Designing a minibinder against an Asp23/Gls24 family protein

The target was an Asp23/Gls24 family envelope stress response protein from Atribacterota.

Target sequence: MKGCEVLLEEGKVTYSFRVLQKLIECLLQSIPGVESLEKNREESIRLDARGDLLSVNLFLILTLERRVPETAWEIQKRVKEKIEKETALRVDHINIYVQGFATGHLSSFSLQGVLKT

Starting binder sequence: SERIEEIVTILIQIIRQMIDLEKAEDLDDPVAVQFDVSIEELLEKARELAEELGDPEFLEEIEELKRAYSSISQ

Structure prediction before any mutation:
């Protein structure tokens, strides 16, 4: 089981990557501009840790109904705030890998897929 | 050709978002966002499809996007 440990005054605390991934996944559902996690990957939320420093890599489908810079800023702000508020971890980097876009009501649009059209 | 027109419209929107993002990287608080395709690849695909449609408005819009992108990458 992948995770990380942080040494506190009260002792060691261990954070499971699966628990952190679920926390982030639930948060992303509430962010306007995020349509979904990319389904065609083994891991759509990839975490790396060095001590108490966490790096977050997100593979996402975004909506075209919002501007990407605004959505990306909100993702970075809210994910960092949530993790640092609920854990003893510090967020080092949040990298966003846009895999495609959703177009209103009907369908998501894979960036690699559209090149093959 | 209704499907191709829809795809070209979407590609233009995506390319604009990618250009806007590249402009934002010159700001004090840049975001770490990456795409798994390049703007050049999308521009070429959009031009290909717009030529198939024979639609001069799409072709003009794509040329404007190419100019905007070229001004950033210099």
């Amino acid at each position: 089981m992948k995770g990380c440990e942080v040494l506190l005054e009260e002792g060691k605390v261990t954070y499971s990557f699966r628990v952190l991934q679920k926390l982030i996944e639930c948060l992303l559902q509430s962010i306007p501009g995020v349509e979904s996690l990319e389904k065609n990957r083994e891991e759509s939320i990839r975490l790396d840790a060095r001590g108490d420093l966490l790096s977050v890599n997100l593979f996402l489908i975004l909506t075209l109904e919002r501007r990407v810079p605004e959505t990306a800023w909100e993702i970075q702000k809210r994910v960092k705030e949530k993790i640092e508020k609920e854990t003893a971890l510090r967020v080092d980097h949040i990298n966003i890998y846009v895999q495609g876009f959703a177009t209103g009501h009907l369908s998501s649009f894979s960036l690699q897929g559209v090149l093959k059209t | 050709s209704e499907r191709i027109e829809e795809i070209v419209t979407i590609l233009i929107q995506i390319i604009r978002q990618m250009i806007d993002l590249e402009k934002a990287e010159d700001l004090d608080d840049p975001v770490a966002v990456q795409f798994d395709v390049s703007i050049e690849e999308l521009l070429e695909k959009a031009r290909e499809l717009a030529e198939e449609l024979g639609d001069p408005e799409f072709l003009e819009e794509i040329e404007e996007l190419k100019r905007a992108y070229s001004s950033i990458s210099q």

All structures and binding effects here were computed, and only experiments could confirm them.

1. The first variant, D20E with A32N, ranked higher than the starting design and became the parent. On the binder's first helix, the longer E20 kept the salt bridge to target R67, while loop residue 32 kept its backbone pairing with target I96. Binder Q17 lost a hydrogen bond to target R66, so the contacts left the gain unexplained.

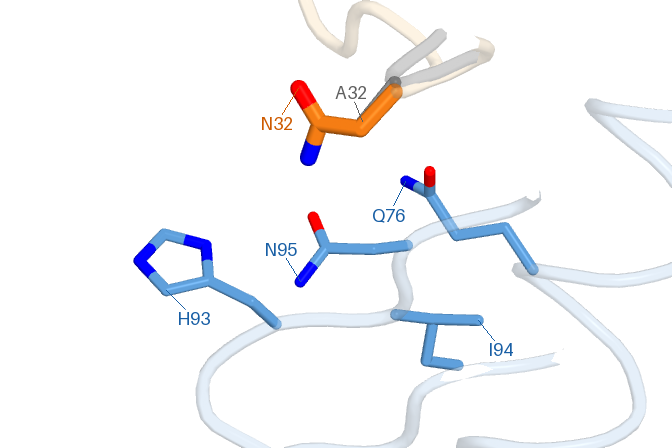
A32N beside target Q76, H93, I94 and N95, with the old side chain gray, the new one orange and target residues blue. Only one of the repeated predictions is pictured each time, with dashes for its possible hydrogen bonds; only those that persist from model to model count as bonds in the text.

2. L11F with Q17M, both on the first helix, ranked far lower than the parent. Position 11 still met target V114. Methionine lay against target L64 and V68 but gave up glutamine's hydrogen bond to the V68 backbone. That loss may have mattered, as may the added bulk at 11.

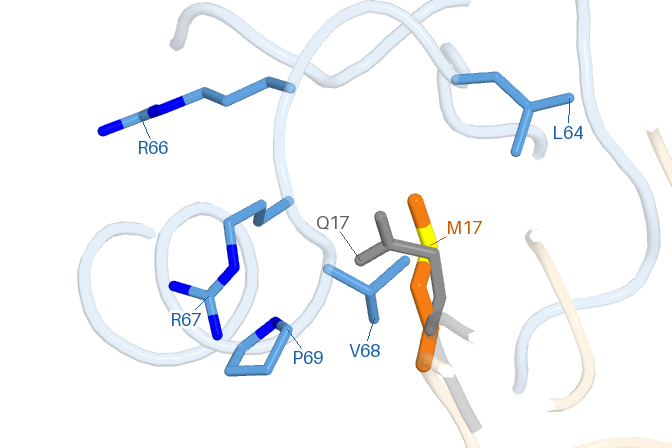
Q17M among target L64, R66, R67, V68 and P69.

3. F35V with E41L also ranked far lower. On the binder's strand, F35 had reached target V98, F101 and L111, whereas valine reached only V98. Position 41, on the second helix, stayed against target L115. An underfilled hydrophobic patch seemed the likely cost, though binder D36 and V37 also let go of target Q112.

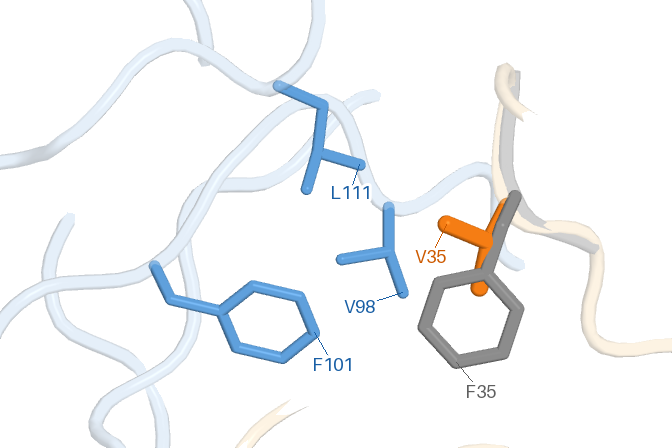
F35V facing target V98, F101 and L111.

4. Pairing L21V with K45R gave a higher-ranking variant, the new parent. The smaller valine on the first helix still rested on target V68 and P69. Arginine on the second helix, like lysine, hydrogen-bonded to the backbone of target L115 and T117. Such similar contacts offered no clear reason for the improvement.

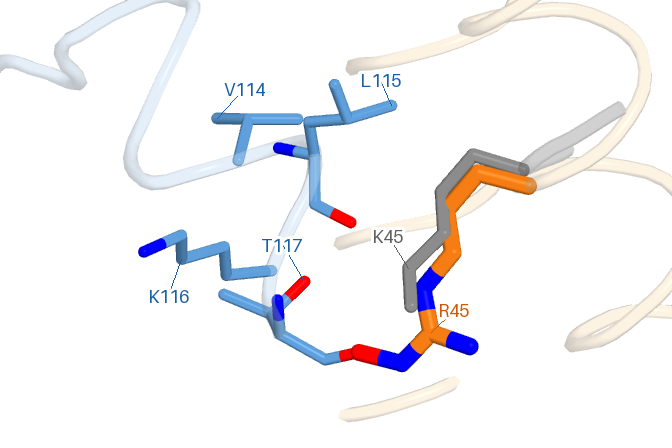
K45R near target V114, L115, K116 and T117.

5. Q34N, E41F and R45E together ranked about level with the parent, which was kept. Glutamate, unable to donate hydrogen bonds as arginine had, lost those to target L115 and T117. However, strand residue N34 added one to the backbone of target I96, and F41 covered target V114 as well as L115. Gains and losses may have cancelled.

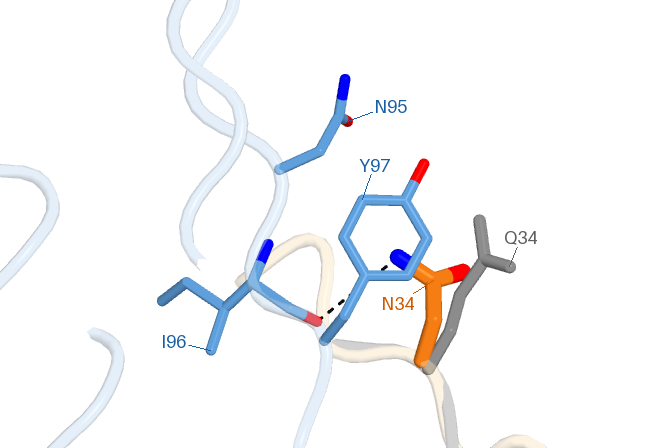
Q34N alongside target N95, I96 and Y97.

6. With I14T and P30L, the variant ranked higher, and both mutations were carried forward. The loop proline had made no lasting contact, but leucine settled against target P69, A72 and W73. On the first helix, threonine retained target F101 while losing L64 and L111. The new hydrophobic contact plausibly outweighed that loss, although neither mutation was tested alone.

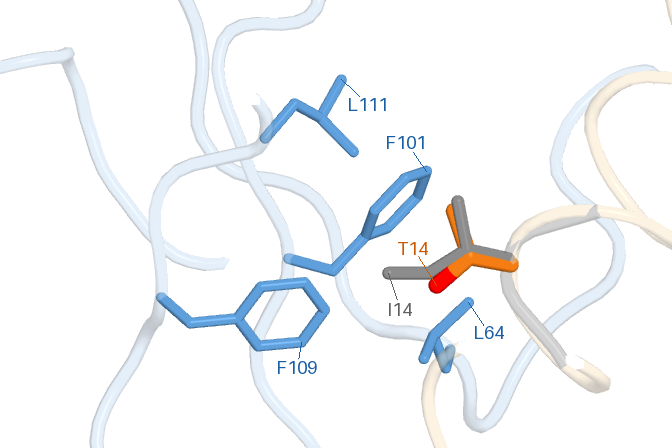
I14T with target L64, F101, F109 and L111.

7. I7L with Q17L ranked lower. Position 7, on the first helix, only grazed the target before and after. L17 contacted target L64, V68 and F101, but its side chain could not hydrogen-bond to the V68 backbone. Binder L30 also lost target P69 and A72, and either loss could have contributed.

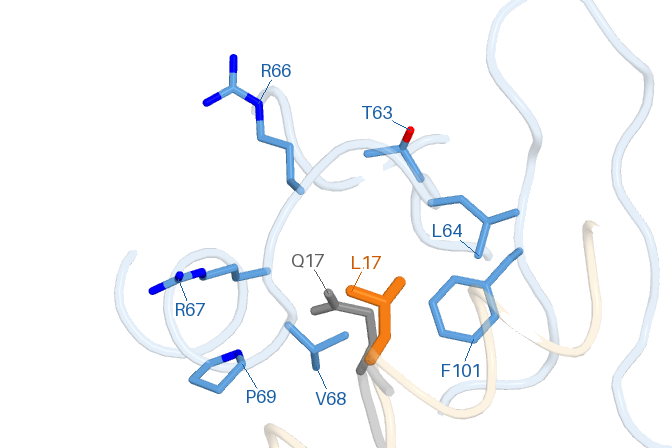
Q17L amid target L64, R66, R67, V68 and F101.

8. The loop mutations D29Y and N32D likewise ranked lower. Position 29 remained marginal, brushing target H93 instead of W73. D32 added backbone pairing with target I94 but no longer leaned on N95, and binder L30 again left target P69 and A72. The loop appeared to have adopted a less favorable fit.

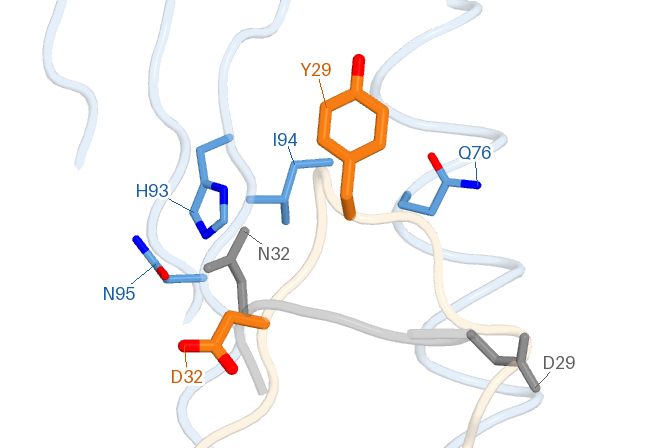
N32D and D29Y with target Q76, H93, I94 and N95.

9. V21L with V33K ranked far lower. The restored leucine touched target V68 and P69, as valine had. Lysine placed a charge on the strand where valine had skimmed target A72, Q76, I96 and V98, a mostly nonpolar spot that probably suited it poorly. The salt bridge from binder E20 to target R67 also disappeared.

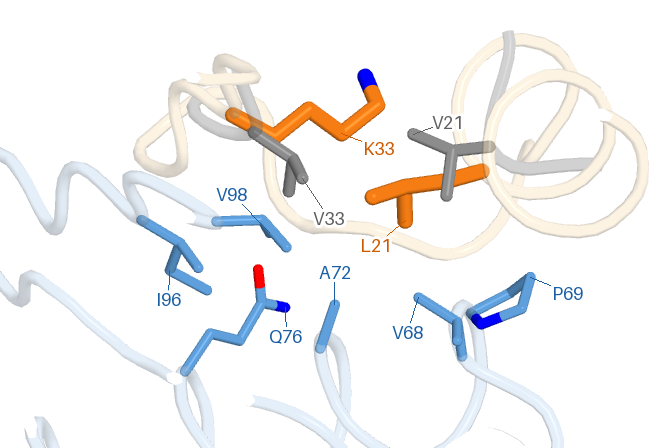
V21L and V33K near target V68, P69, A72, Q76, I96 and V98.

10. L30E with D36A left the ranking about unchanged, and the parent stayed. E30 exchanged leucine's hydrophobic contacts for backbone pairing with target I94. Just past the binder's strand, A36 kept its pairing with target V98 and gained contact with Q99, but lost a hydrogen bond to Q112. These exchanges seemed to balance.

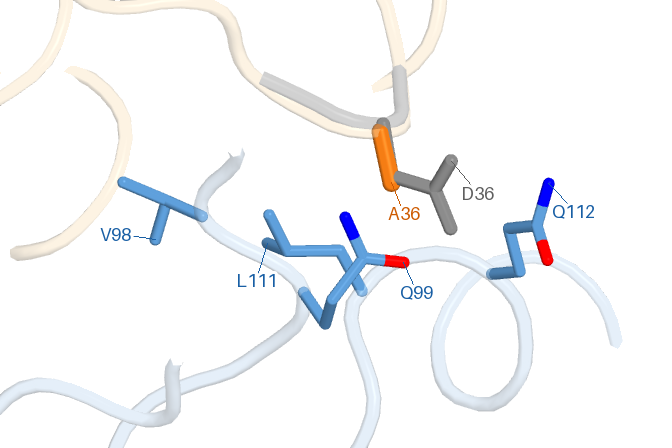
D36A beside target V98, Q99, L111 and Q112.

11. The variant carrying F35Q and R45Q ranked far lower. It could not be placed reliably on the target, so its contacts were unknown. Offering a polar amide to target V98, F101 and L111 was a plausible cause, perhaps compounded by removing the arginine that had held target L115 and T117.

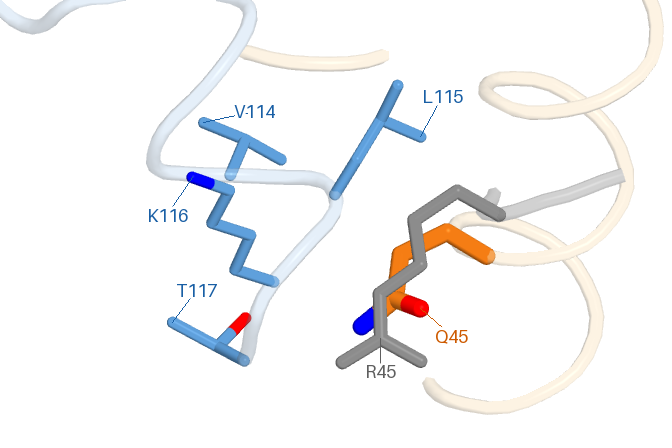
R45Q with target V114, L115, K116 and T117.

12. T14I with Q17N ranked lower. Isoleucine reached target L64, F109 and L111 in addition to F101, and the shorter asparagine preserved the hydrogen bond to target V68. These local contacts did not explain the drop, though farther away binder L30 lost target P69 and A72.

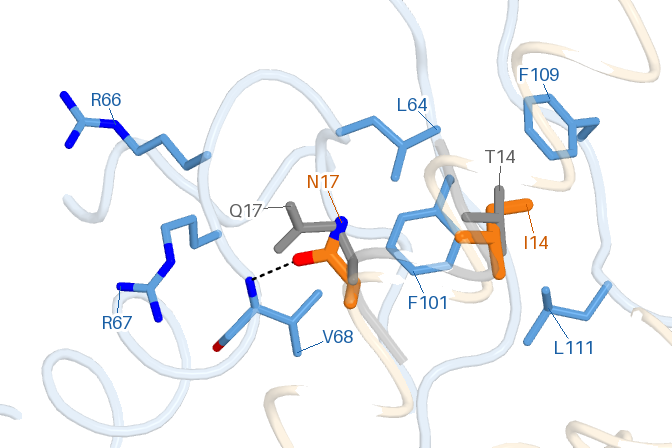
Q17N and T14I among target L64, V68, F101, F109 and L111.

13. Combining V31H, Q34F and D36A produced a variant that ranked higher and became the parent. Loop residue 31 kept its backbone hydrogen bond to target Q76. F34 maintained strand pairing with target I96 and V98 while its ring spanned N95 and Y97, and A36 picked up target Q99. The broad aromatic face may have helped, but its contribution was not isolated.

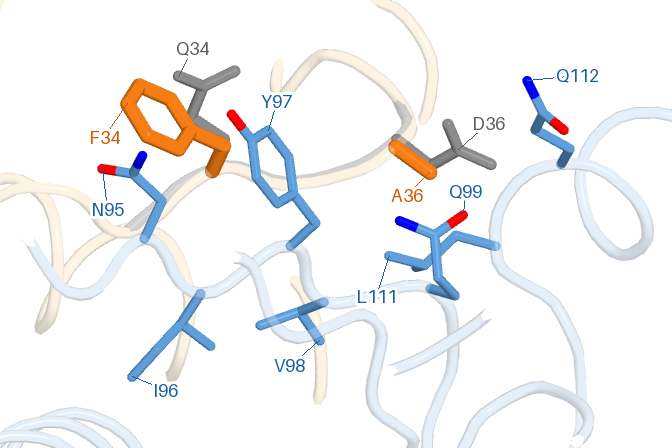
D36A and Q34F along target N95 through Q99, L111 and Q112.

14. F35V with L42F ranked far lower than this new parent. Valine again lost target F101 and L111. From the second helix, F42 reached target L111 as well as L115, but a ring supplied from there apparently could not replace the one at 35.

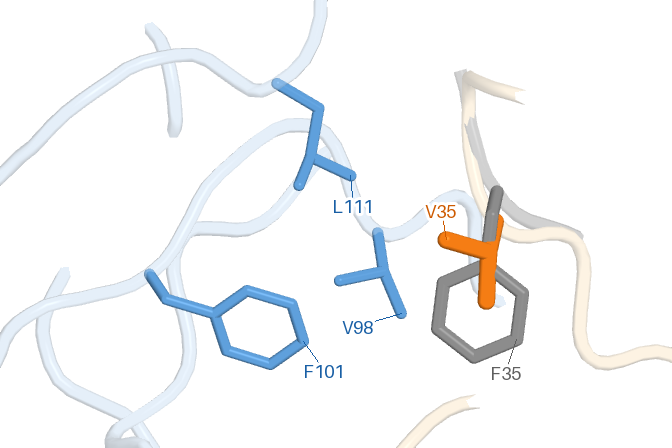
F35V next to target V98, F101 and L111.

15. F34R with F35Y ranked far lower too. Arginine kept the strand pairing and target Y97 but lost N95. Tyrosine still met target V98, F101 and L111, so its hydroxyl may have been costly to bury among them. Either mutation could have driven the fall.

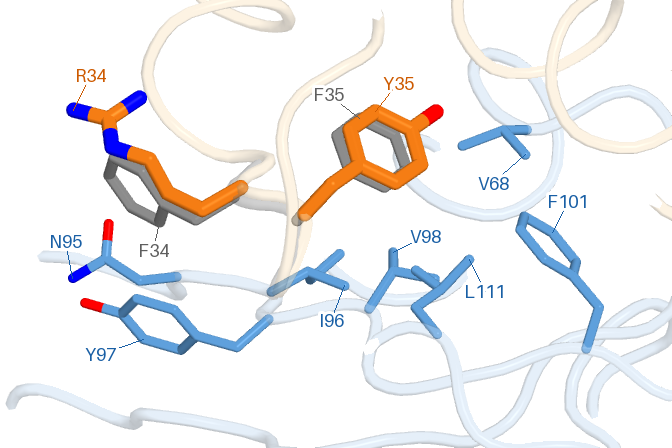
F34R and F35Y with target N95, Y97, V98, F101 and L111.

16. Together, Q17A, L30F and F35Y ranked far lower, leaving the parent in place. Alanine lost the hydrogen bond to target V68, F30 failed to maintain leucine's hold on target P69, A72 and W73, and Y35 lost target F101. The cost may have been shared among these sites.

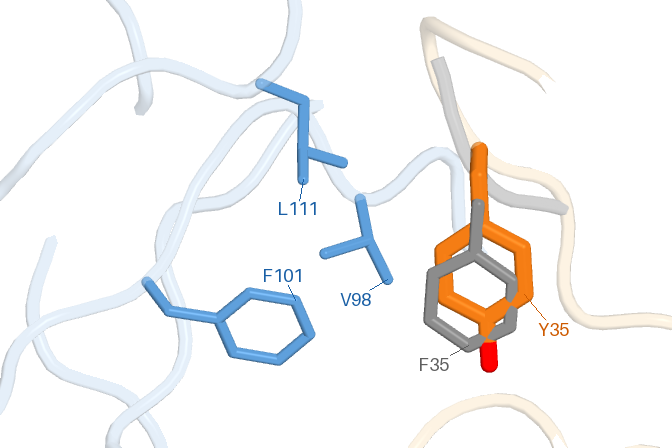
F35Y beside target V98, F101 and L111.

The best design was variant 13, which ranked far higher than the start and had a confidently predicted interface. It carried I14T, D20E, L21V, P30L, V31H, A32N, Q34F, D36A and K45R.

Final binder sequence: SERIEEIVTILIQTIRQMIEVEKAEDLDDLHNVFFAVSIEELLERARELAEELGDPEFLEEIEELKRAYSSISQ

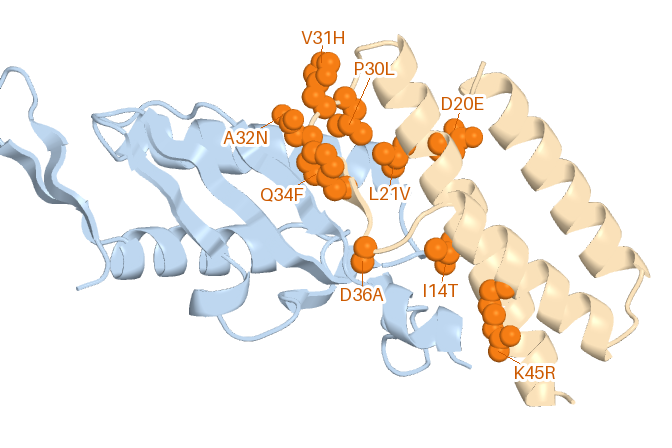
The final complex, with the target pale blue, the binder pale orange and side chains that differ from the start as orange spheres.

The predictions favored a binder whose backbone at 32, 34 and 36 paired with target I96 and V98, with phenylalanine at 35 against target V98, F101 and L111. Every variant with a smaller or more polar residue at 35 ranked far lower, though each carried other mutations. Nearby, the best design placed an aromatic ring at 34 over target N95 and Y97, and leucine at 30 against target P69, A72 and W73, although glutamate at 30 was tolerated alongside D36A.

On the first helix, the predictions favored glutamine at 17 for the backbone of target V68, an acid at 20 for target R67, and nonpolar side chains at 10, 11 and 21. Binder V37 and L42 gave target L115 hydrophobic cover, with a long basic residue at 45 bonding to its backbone. The changes to avoid, as far as combined mutations could show, were replacing binder F35 or Q17 and putting a positive charge at 33.